Client: Two sequences are on the table. The target is MspA protein from Nocardia, possibly one domain of it, and the binder is a 67-residue minibinder.
Target sequence: MTIQLTRLAASAALASAAIVAGAGQAAADPGSVAIDGNMQVLGMNVLHIDAQGTGDGPATGTYVASGRLGNMPLPVRVTGPVTCLTINGNTVSLIYPITTAEPVMMFAPDSMAIQITVTKGINGEPNRIGYGIPMPTTSFSGCQPGPTPLIFDGTIDIN
Starting binder sequence: DDYYFFFDLRIIETEDGETVAIISYYAEDEDGNIYEVDIYIREDYVKIIIIDEEGNEYIYEFPKDDN

Modelled complex:
Amino acid sequence: MTIQLTRLAASAALASAAIVAGAGQAAADPGSVAIDGNMQVLGMNVLHIDAQGTGDGPATGTYVASGRLGNMPLPVRVTGPVTCLTINGNTVSLIYPITTAEPVMMFAPDSMAIQITVTKGINGEPNRIGYGIPMPTTSFSGCQPGPTPLIFDGTIDIN
Amino acid sequence: DDYYFFFDLRIIETEDGETVAIISYYAEDEDGNIYEVDIYIREDYVKIIIIDEEGNEYIYEFPKDDN
Repeated sequence: MTIQLTRLAASAALASAAIVAGAGQAAADPGSVAIDGNMQVLGMNVLHIDAQGTGDGPATGTYVASGRLGNMPLPVRVTGPVTCLTINGNTVSLIYPITTAEPVMMFAPDSMAIQITVTKGINGEPNRIGYGIPMPTTSFSGCQPGPTPLIFDGTIDIN
Repeated sequence: DDYYFFFDLRIIETEDGETVAIISYYAEDEDGNIYEVDIYIREDYVKIIIIDEEGNEYIYEFPKDDN
């Protein structure tokens, strides 16, 4: 079944707040994101994502995702709160602990979390996304943006 | 005896250099039967392998369409 290693989900996050953003007085201002669309692999929808978050480092919000195979829904769905949000220009990273998973969740609610990163396309470029593997929620130290190699077909609203 | 319902997405490169995405999960039908579902997404087609509790394989292949 497994042939090779899964994709690297680099949360090579140097931790913690957008404090590293350098010389500016707006480092503490909260930002927000709303995401609605499909993550694609090889031209095919594989995950529909509907998420929104507000914060700068610590964050609030909601995340809902469900499996897809093109236009066909798959019987998998996860939900959870957004707890970390980092905005860097047109790139947004967020973490959501998994509160519910269907059809069955084999771990305690909130014990595992996923980090995603989205990049809003500019000048006709497509939106992009990177999808992290589930990791223990306590293993994250912030949510610094990671790579976004996949197409995201949908909307990314950054404010 | 624990069943894992796990949505796993892996992207690999074959020995021939082809990119393949693999989606794996376990599903349950309305009668409680458990199936392993493996979906191989390739450049030109999708292959789905469904494996029942007795180990029987059901293989479906179809060309990819634009979404």
Where does the binder sit?

Consultant: On a largely greasy patch of the target. Strand residues such as Met39, Val41, Met44 and Val46 form part of it, and loop residues such as Leu42, Leu69, Leu74, Pro75, Val76, Pro103 and Met106 surround them. The binder covers it with an aromatic N-terminal loop (Tyr4, Phe5, Phe7) and strand residues including Ile11, Ile23, Tyr25 and Ile41. Its Lys64 side chain hydrogen-bonds to the backbone of target Leu42. All structures and outcomes here are computed estimates from modelled interfaces; nothing has been measured.

Client: Trial 1 makes two swaps in the N-terminal loop, Y3W and Y4N. What happens?

Consultant: No real change is predicted, so the template stays as it is. Tyr3 has no steady target contact, while Trp3 reaches target Met112, Pro134, Met135 and Pro136. Asn4 stays against Met106, as Tyr4 does. The pose shifts, and Phe5 trades Pro103 and Val104 for Pro134. New contacts may simply offset lost ones.

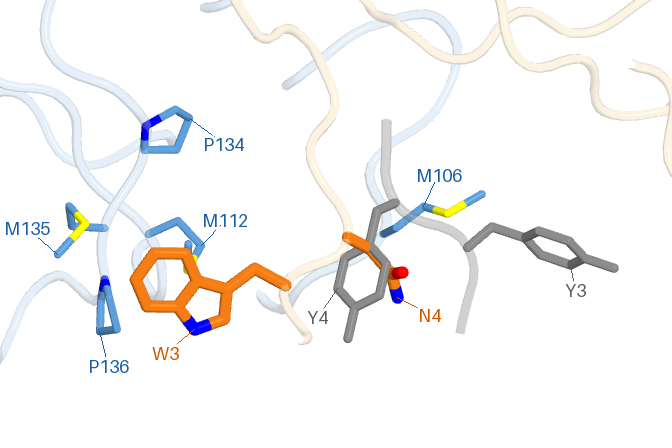
Y3W and Y4N beside target Met106, Met112, Pro134, Met135 and Pro136; old side chains gray, new ones orange, target residues blue. Each close-up shows one of several predicted models, with close polar atoms joined by dashes; the text goes by what most predictions agree on, which may be fewer bonds.

Client: Trial 2 pairs F7Y in the loop with I11Y on strand 1. Better or worse?

Consultant: It scores below the template, which is kept. Phe7 packs against target Leu47 and Val76, and Ile11 against Val41 and Leu150. With both tyrosines the model finds no pose it trusts, so the new contacts can't be read. One possible reason is that each swap brings a polar hydroxyl to a greasy surface.

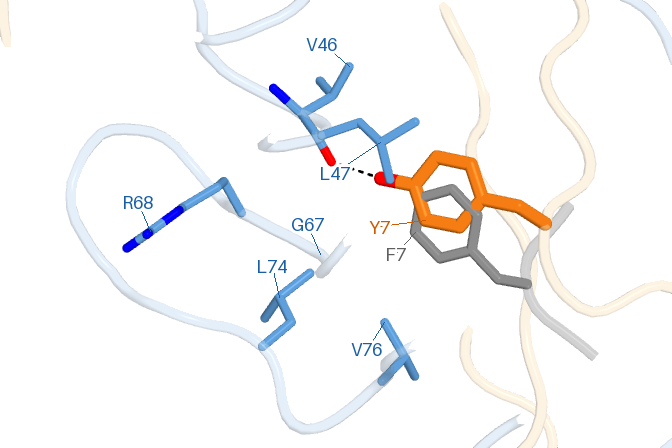
F7Y near target Val46, Leu47, Leu74 and Val76.

Client: Trial 3 is I23V on strand 2 with K64R in the C-terminal loop. Both are conservative. Do they matter?

Consultant: A predicted gain, and both swaps carry forward into the template. Val23 still packs on target Val46. Arg64 keeps its side-chain hydrogen bond to the backbone of Leu42 and its packing on Met44, as expected when the positive charge is preserved. What differs is the pose: Phe6 now meets Val78, and Phe7 meets Val46 and Tyr131, though Phe5 leaves Pro103 and Val104, and Ile11 leaves Leu150. The shift may explain the gain, but neither swap can claim it alone.

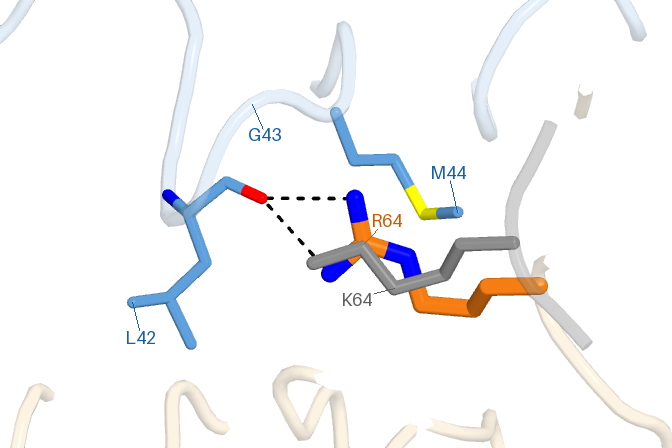
K64R near target Leu42, Gly43 and Met44.

Client: Trial 4 takes that template and adds F5Y in the loop and D8F at the start of strand 1. The result?

Consultant: It scores level with the template, so neither swap is kept. Phe5 now packs on target Phe107, Met112 and Pro134; Tyr5 holds only Pro134. Asp8 has no steady contact, whereas Phe8 finds Ile133. Leu9 loses Val41 as the pose shifts. The greasy contact gained at 8 may be balanced by those lost.

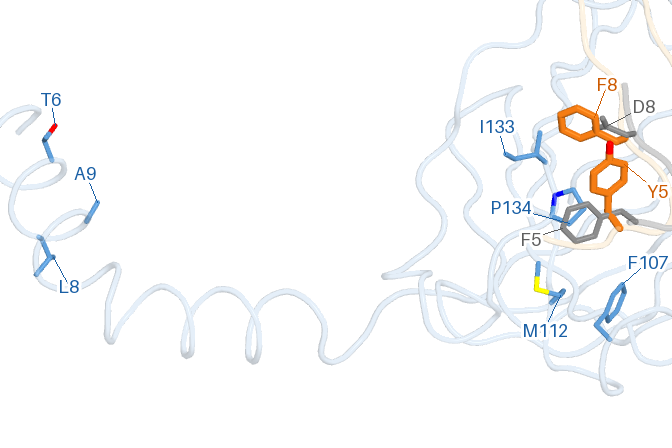
F5Y and D8F near target Phe107, Met112, Ile133 and Pro134.

Client: Trial 5 puts in two tryptophans, D8W on strand 1 and Y25W on strand 2. Does the extra bulk help?

Consultant: No, the pair is predicted to weaken binding, and the template stands. Trp8 makes no steady contact, just like Asp8. Tyr25 packs on target Leu74, Pro75 and Val76; Trp25 keeps Leu74 and Val76 but exchanges Pro75 for Pro103. Tyr26 gains Met106, yet Phe6 loses Ile114 and Phe7 loses Val46. The larger rings may disturb packing elsewhere.

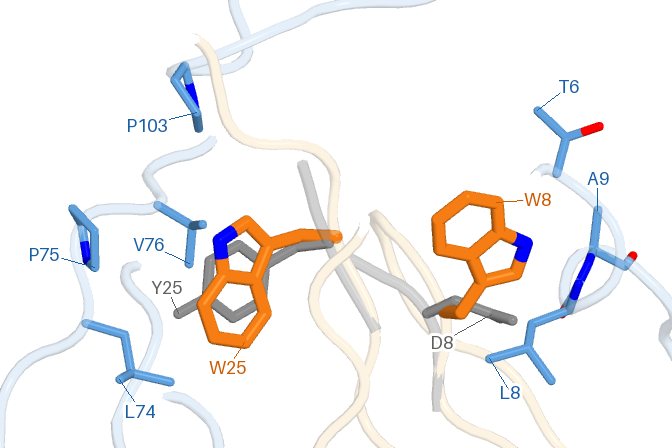
D8W and Y25W near target Leu74, Pro75, Val76 and Pro103.

Client: Trial 6 changes R10K on strand 1 and V20P on strand 2. Neither sounds dramatic.

Consultant: The predicted loss is large, and the template is unchanged. Neither Arg10 nor Val20 has a steady target contact, and the variant yields no trustworthy pose. Proline lacks the backbone NH that strands use for pairing, so V20P may harm the fold itself, although the pairing leaves R10K's share unknown.

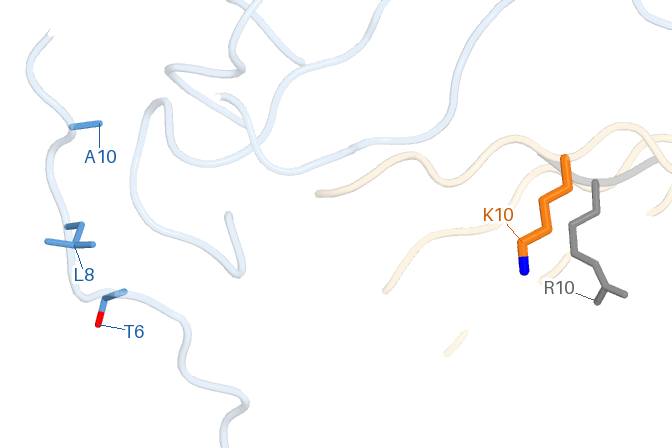
R10K near target Thr6, Leu8 and Ala10.

Client: Trial 7 swaps D8E on strand 1 and reverses a charge on strand 2 with E28K. Any effect?

Consultant: None to speak of, and the template remains. Glu8 is as idle as Asp8. Glu28 packs on target Pro103, while Lys28 packs on Pro103 and Val104 and adds a side-chain hydrogen bond to the backbone of Pro103. The contacts don't explain why that brings no predicted benefit.

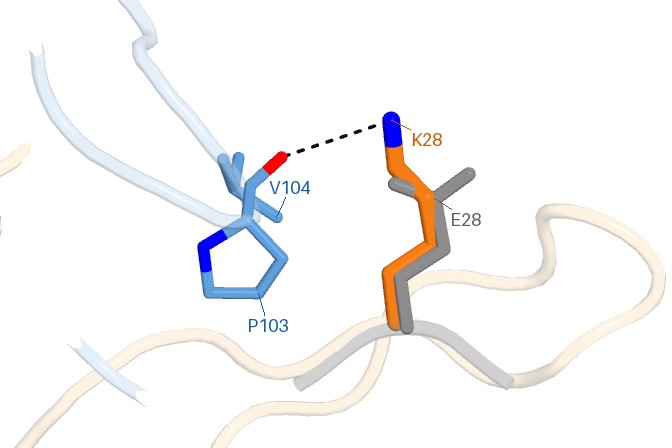
E28K near target Pro103 and Val104.

Client: Trial 8 has R10E on strand 1 and I41K on strand 3. How does it fare?

Consultant: It scores below the template, which stays. Glu10, like Arg10, has no steady contact. Ile41 packs on target Leu42 and Met44; Lys41 lands on Leu69 and Met72 in a different pose altogether. A charged side chain likely suits this greasy spot poorly, though R10E may contribute.

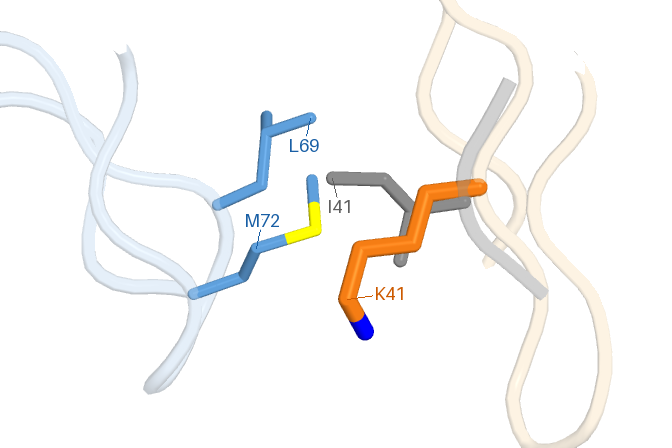
I41K near target Leu69 and Met72.

Client: Trial 9 returns to strand 1 with R10P, plus D65E in the C-terminal loop. Outcome?

Consultant: A large predicted loss; the template holds. Neither original residue steadily touches the target, and no reliable pose emerges. Since D65E keeps the charge, proline's disruption of a strand is the likelier cause, but the two aren't separated.

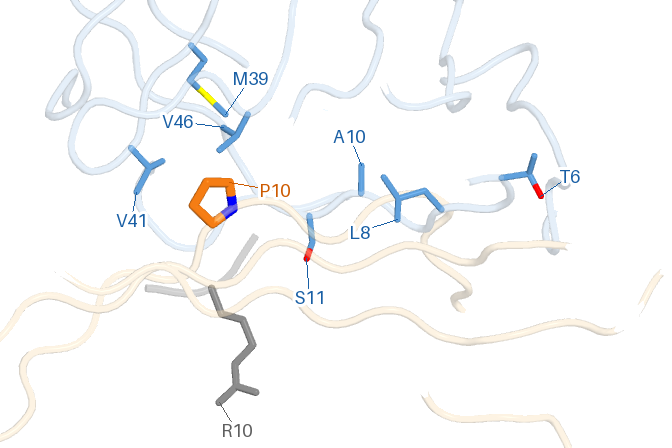
R10P near target Thr6, Leu8, Met39, Val41 and Val46.

Client: Trial 10 stays in the N-terminal loop: Y3W again, now with F6D. What do the predictions say?

Consultant: They favor the template, with the variant scoring below it. Tyr3 packs on target Met106, and Phe6 sits among Val78, Ile98, Ala101 and Ile114. The variant has no dependable pose. Aspartate's negative charge is a poor match for those nonpolar neighbours, and Y3W alongside Y4N made no difference earlier.

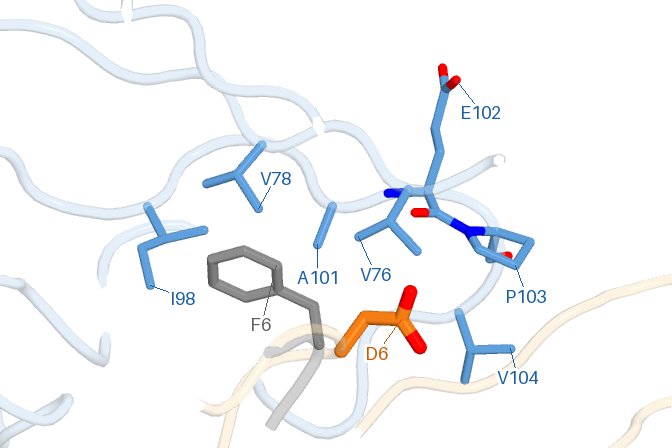
F6D near target Val78, Ile98, Ala101 and Val104.

Client: Trial 11 combines Y4E in the loop with V46S on strand 4. Is that tolerated?

Consultant: Far from it: binding is predicted to weaken greatly, and the template stays. Tyr4 only grazes target Ile3, Leu5 and Met106, while Val46 packs on Met44. The new pose is too uncertain to read. Both swaps put polarity beside greasy residues, which may be the trouble, but they can't be told apart.

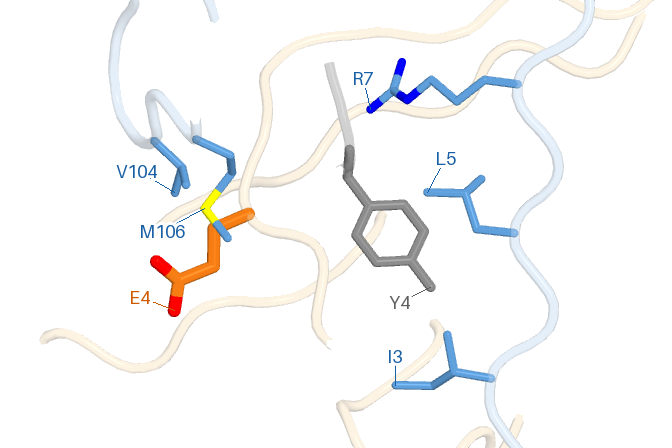
Y4E near target Ile3, Leu5, Val104 and Met106.

Client: Trial 12 revisits two carried-forward positions, with V23W on strand 2 and R64V in the C-terminal loop. Where does it land?

Consultant: Far below the template, so Val23 and Arg64 remain. Val23 packs on target Val46; Arg64 packs on Met44 and hydrogen-bonds to the backbone of Leu42. No confident arrangement replaces them. Valine's side chain cannot make that hydrogen bond, and tryptophan is much bulkier than valine, so either swap could be responsible.

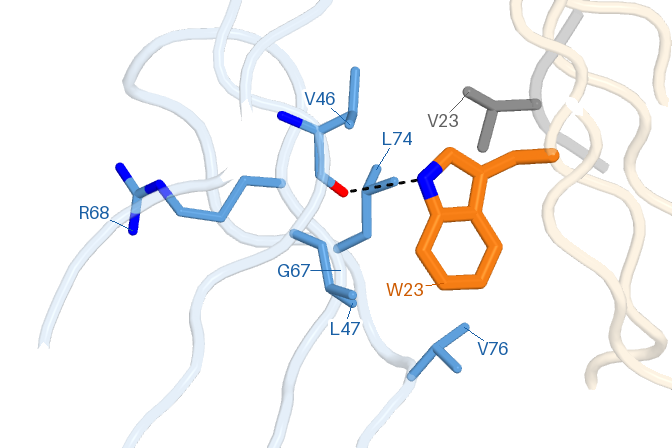
V23W near target Val46, Leu47, Leu74 and Val76.

Client: Trial 13 trims two greasy residues, F5M in the loop and I34V on strand 3. Is anything lost?

Consultant: Contacts, yes; predicted binding, no. It scores level with the template, which is retained. Phe5 packs on target Phe107, Met112 and Pro134, but Met5 holds nothing steadily. Ile34's faint touch on Val104 also goes. Those contacts may matter less than they appear to.

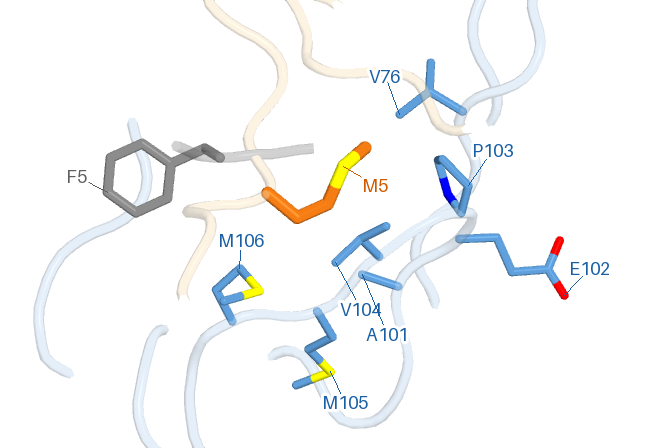
F5M near target Val76, Pro103, Val104 and Met106.

Client: Trial 14 tries D8L on strand 1 with A27D on strand 2. One charge goes and another arrives. The net effect?

Consultant: A predicted gain, and both swaps join the template. Asp8 has no steady contact, whereas the binder's Leu8 packs on the target's own Leu8. Ala27 just grazes Pro103; Asp27 lightly touches Pro75, Pro103 and Val104. Leu9 gives up Val41. A nonpolar match at 8 could help, but D8F also found a greasy partner without a gain, so the credit stays open.

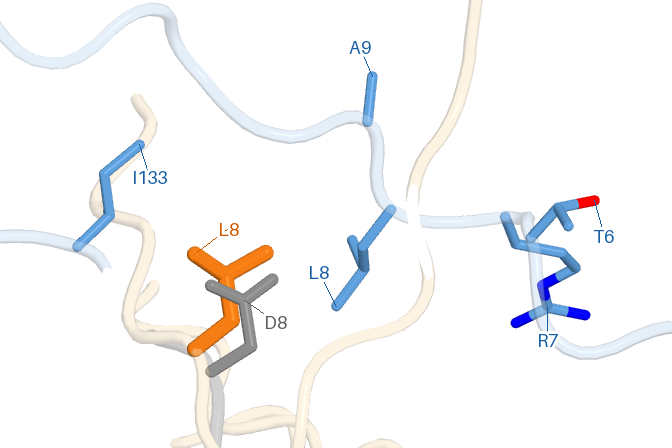
D8L near target Leu8 and Ile133.

Client: Trial 15 alters L9M on strand 1 and E53I in a loop. Does it improve on that?

Consultant: It is predicted to weaken binding, and the template is kept. Leu9 brushes target Met39, Val41 and Leu150, while Met9 packs on Met39. Glu53's faint touch on Gln4 disappears with isoleucine. As the pose shifts, Phe7 gains Gly67 but loses Tyr131, and Phe5 loses Pro134. Those losses in the aromatic loop may outweigh the gains.

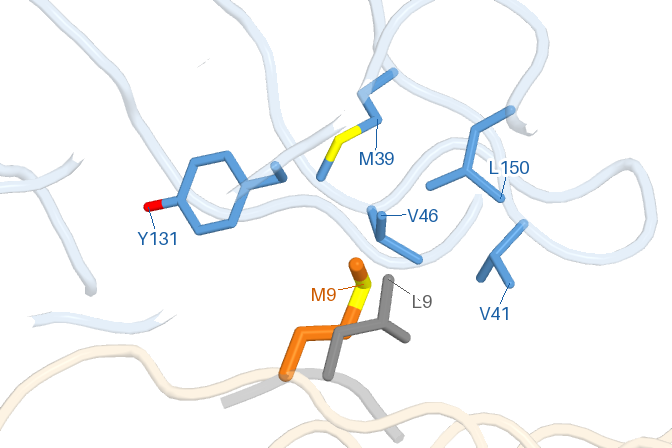
L9M near target Met39, Val41, Tyr131 and Leu150.

Client: Trial 16 replaces the recent Asp27 through D27M on strand 2, and adds I51W on strand 4. Result?

Consultant: A predicted loss, so Asp27 and Ile51 stay. Met27 only brushes target Pro103, where Asp27 also touches Pro75 and Val104. Ile51 packs on Arg7; Trp51 finds no steady partner. Tyr25 loses Pro75, Ile39 loses Leu74 and Ile41 loses Leu69. The loosened packing fits the loss, whichever swap causes it.

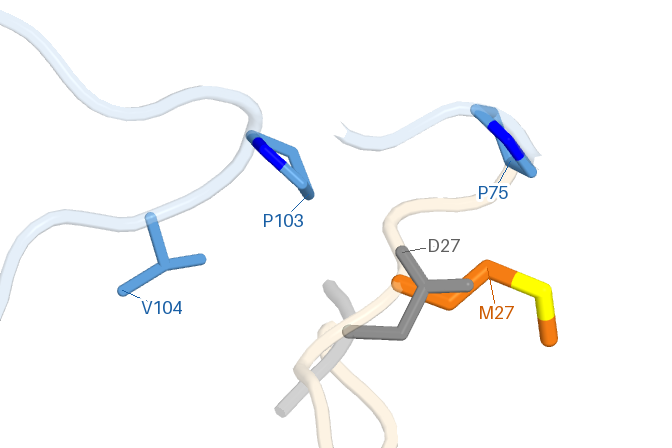
D27M near target Pro75, Pro103 and Val104.

Client: Trial 17 places a charge on strand 1 with I12E and lengthens the C-terminal residue with N67Q. Any consequence?

Consultant: Practically none, and the template is unchanged. Position 12 has no steady target contact with either residue. Asn67 grazes target Asn71, and Gln67 grazes Gly70 as well. Swaps this peripheral have little contact to win or lose.

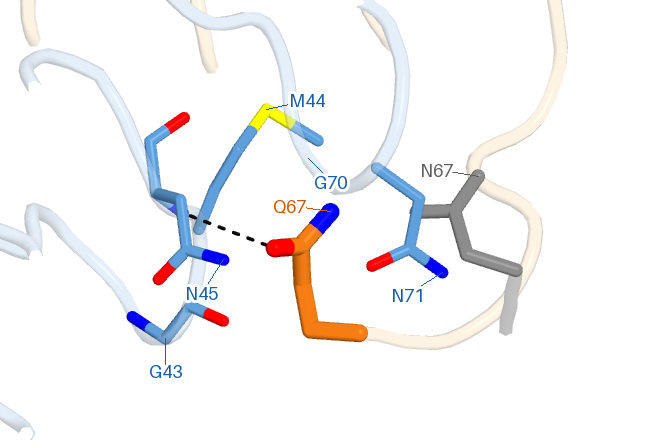
N67Q near target Gly43, Met44, Gly70 and Asn71.

Client: Trial 18 cuts down an aromatic on strand 2, Y25T, and adds one on strand 3, E36Y. A fair trade?

Consultant: Not by these predictions: it scores far below the template, which stays. Tyr25 packs on target Leu74, Pro75 and Val76; Thr25 barely meets Val76. Glu36's light touches on Gln4, Arg7 and Leu8 vanish with tyrosine. Tyr26 gains Pro103 and a side-chain hydrogen bond to the backbone of Val104, and Asp27 gains Pro75, but Ile39 loses Leu74 and Ile41 loses Leu69. Threonine is probably too small to fill tyrosine's place.

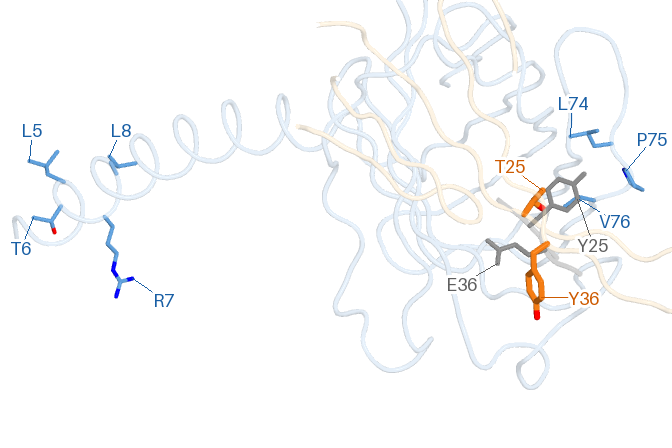
Y25T and E36Y near target Arg7, Leu8, Leu74, Pro75 and Val76.

Client: Trial 19 brings F6P in the loop and E28V on strand 2. What comes of it?

Consultant: A large predicted gain, with both swaps carried forward. Phe6 packs on target Val78, Ile98 and Ile114; Pro6 keeps Ile98 and picks up Phe107 and Pro134. Glu28 merely brushes Pro103 and Val104, whereas Val28 packs on Pro103. With the shifted pose, Tyr3's side chain hydrogen-bonds to the backbone of Pro134, Phe7's backbone hydrogen-bonds to Tyr131, and Leu9 packs on Met39. Both new side chains are nonpolar, which suits their neighbours, but their shares can't be separated.

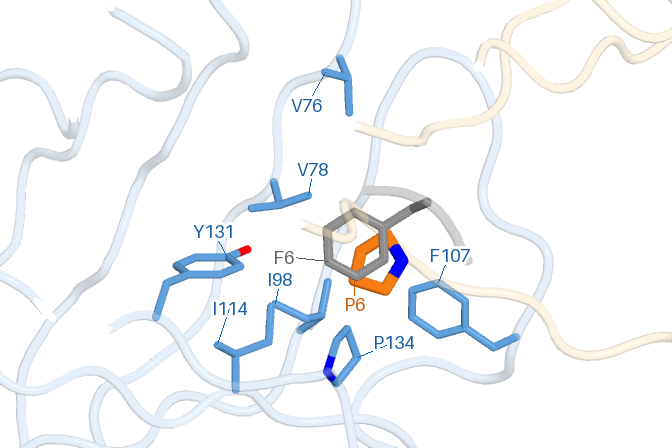
F6P near target Val78, Ile98, Phe107, Ile114 and Pro134.

Client: So which design ends up best?

Consultant: The one from trial 19, predicted to bind far better than the start. It carries F6P, D8L, I23V, A27D, E28V and K64R.
Final binder sequence: DDYYFPFLLRIIETEDGETVAIVSYYDVDEDGNIYEVDIYIREDYVKIIIIDEEGNEYIYEFPRDDN

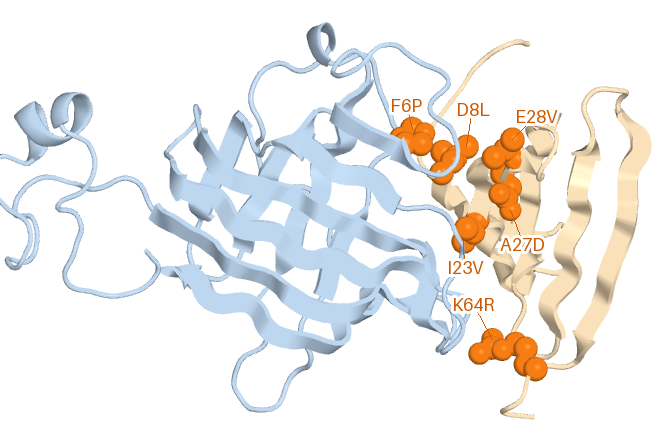
The whole final complex, target pale blue and binder pale orange, with side chains that differ from the start as orange spheres.

Client: What does this target want from a binder?

Consultant: Above all, the predictions favor nonpolar side chains that fit its greasy patch. On the strands, Ile11, Val23, Ile41 and Val46 cover target Val41, Leu42, Met44, Val46, Leu69 and Leu150. Polar, charged or oversized replacements there all come with predicted losses, though always alongside a second swap. Tyr25 looks best left as tyrosine, since both Trp and Thr accompany losses.

In the loop, Phe7 is worth keeping, and position 6 favors proline over phenylalanine, with aspartate a poor choice. Position 5 is forgiving: Tyr and Met both score level with Phe. Position 8 favors leucine, and position 28 favors valine over a charged residue, each with its partner swap's role unresolved. Asp27 is a reminder that a polar residue can be tolerated at the edge.

At position 64, a positively charged side chain that hydrogen-bonds to the backbone of target Leu42 is favored. Finally, avoid proline within the binder's strands: at positions 10 and 20 it accompanies large predicted losses, even though neither position steadily touches the target.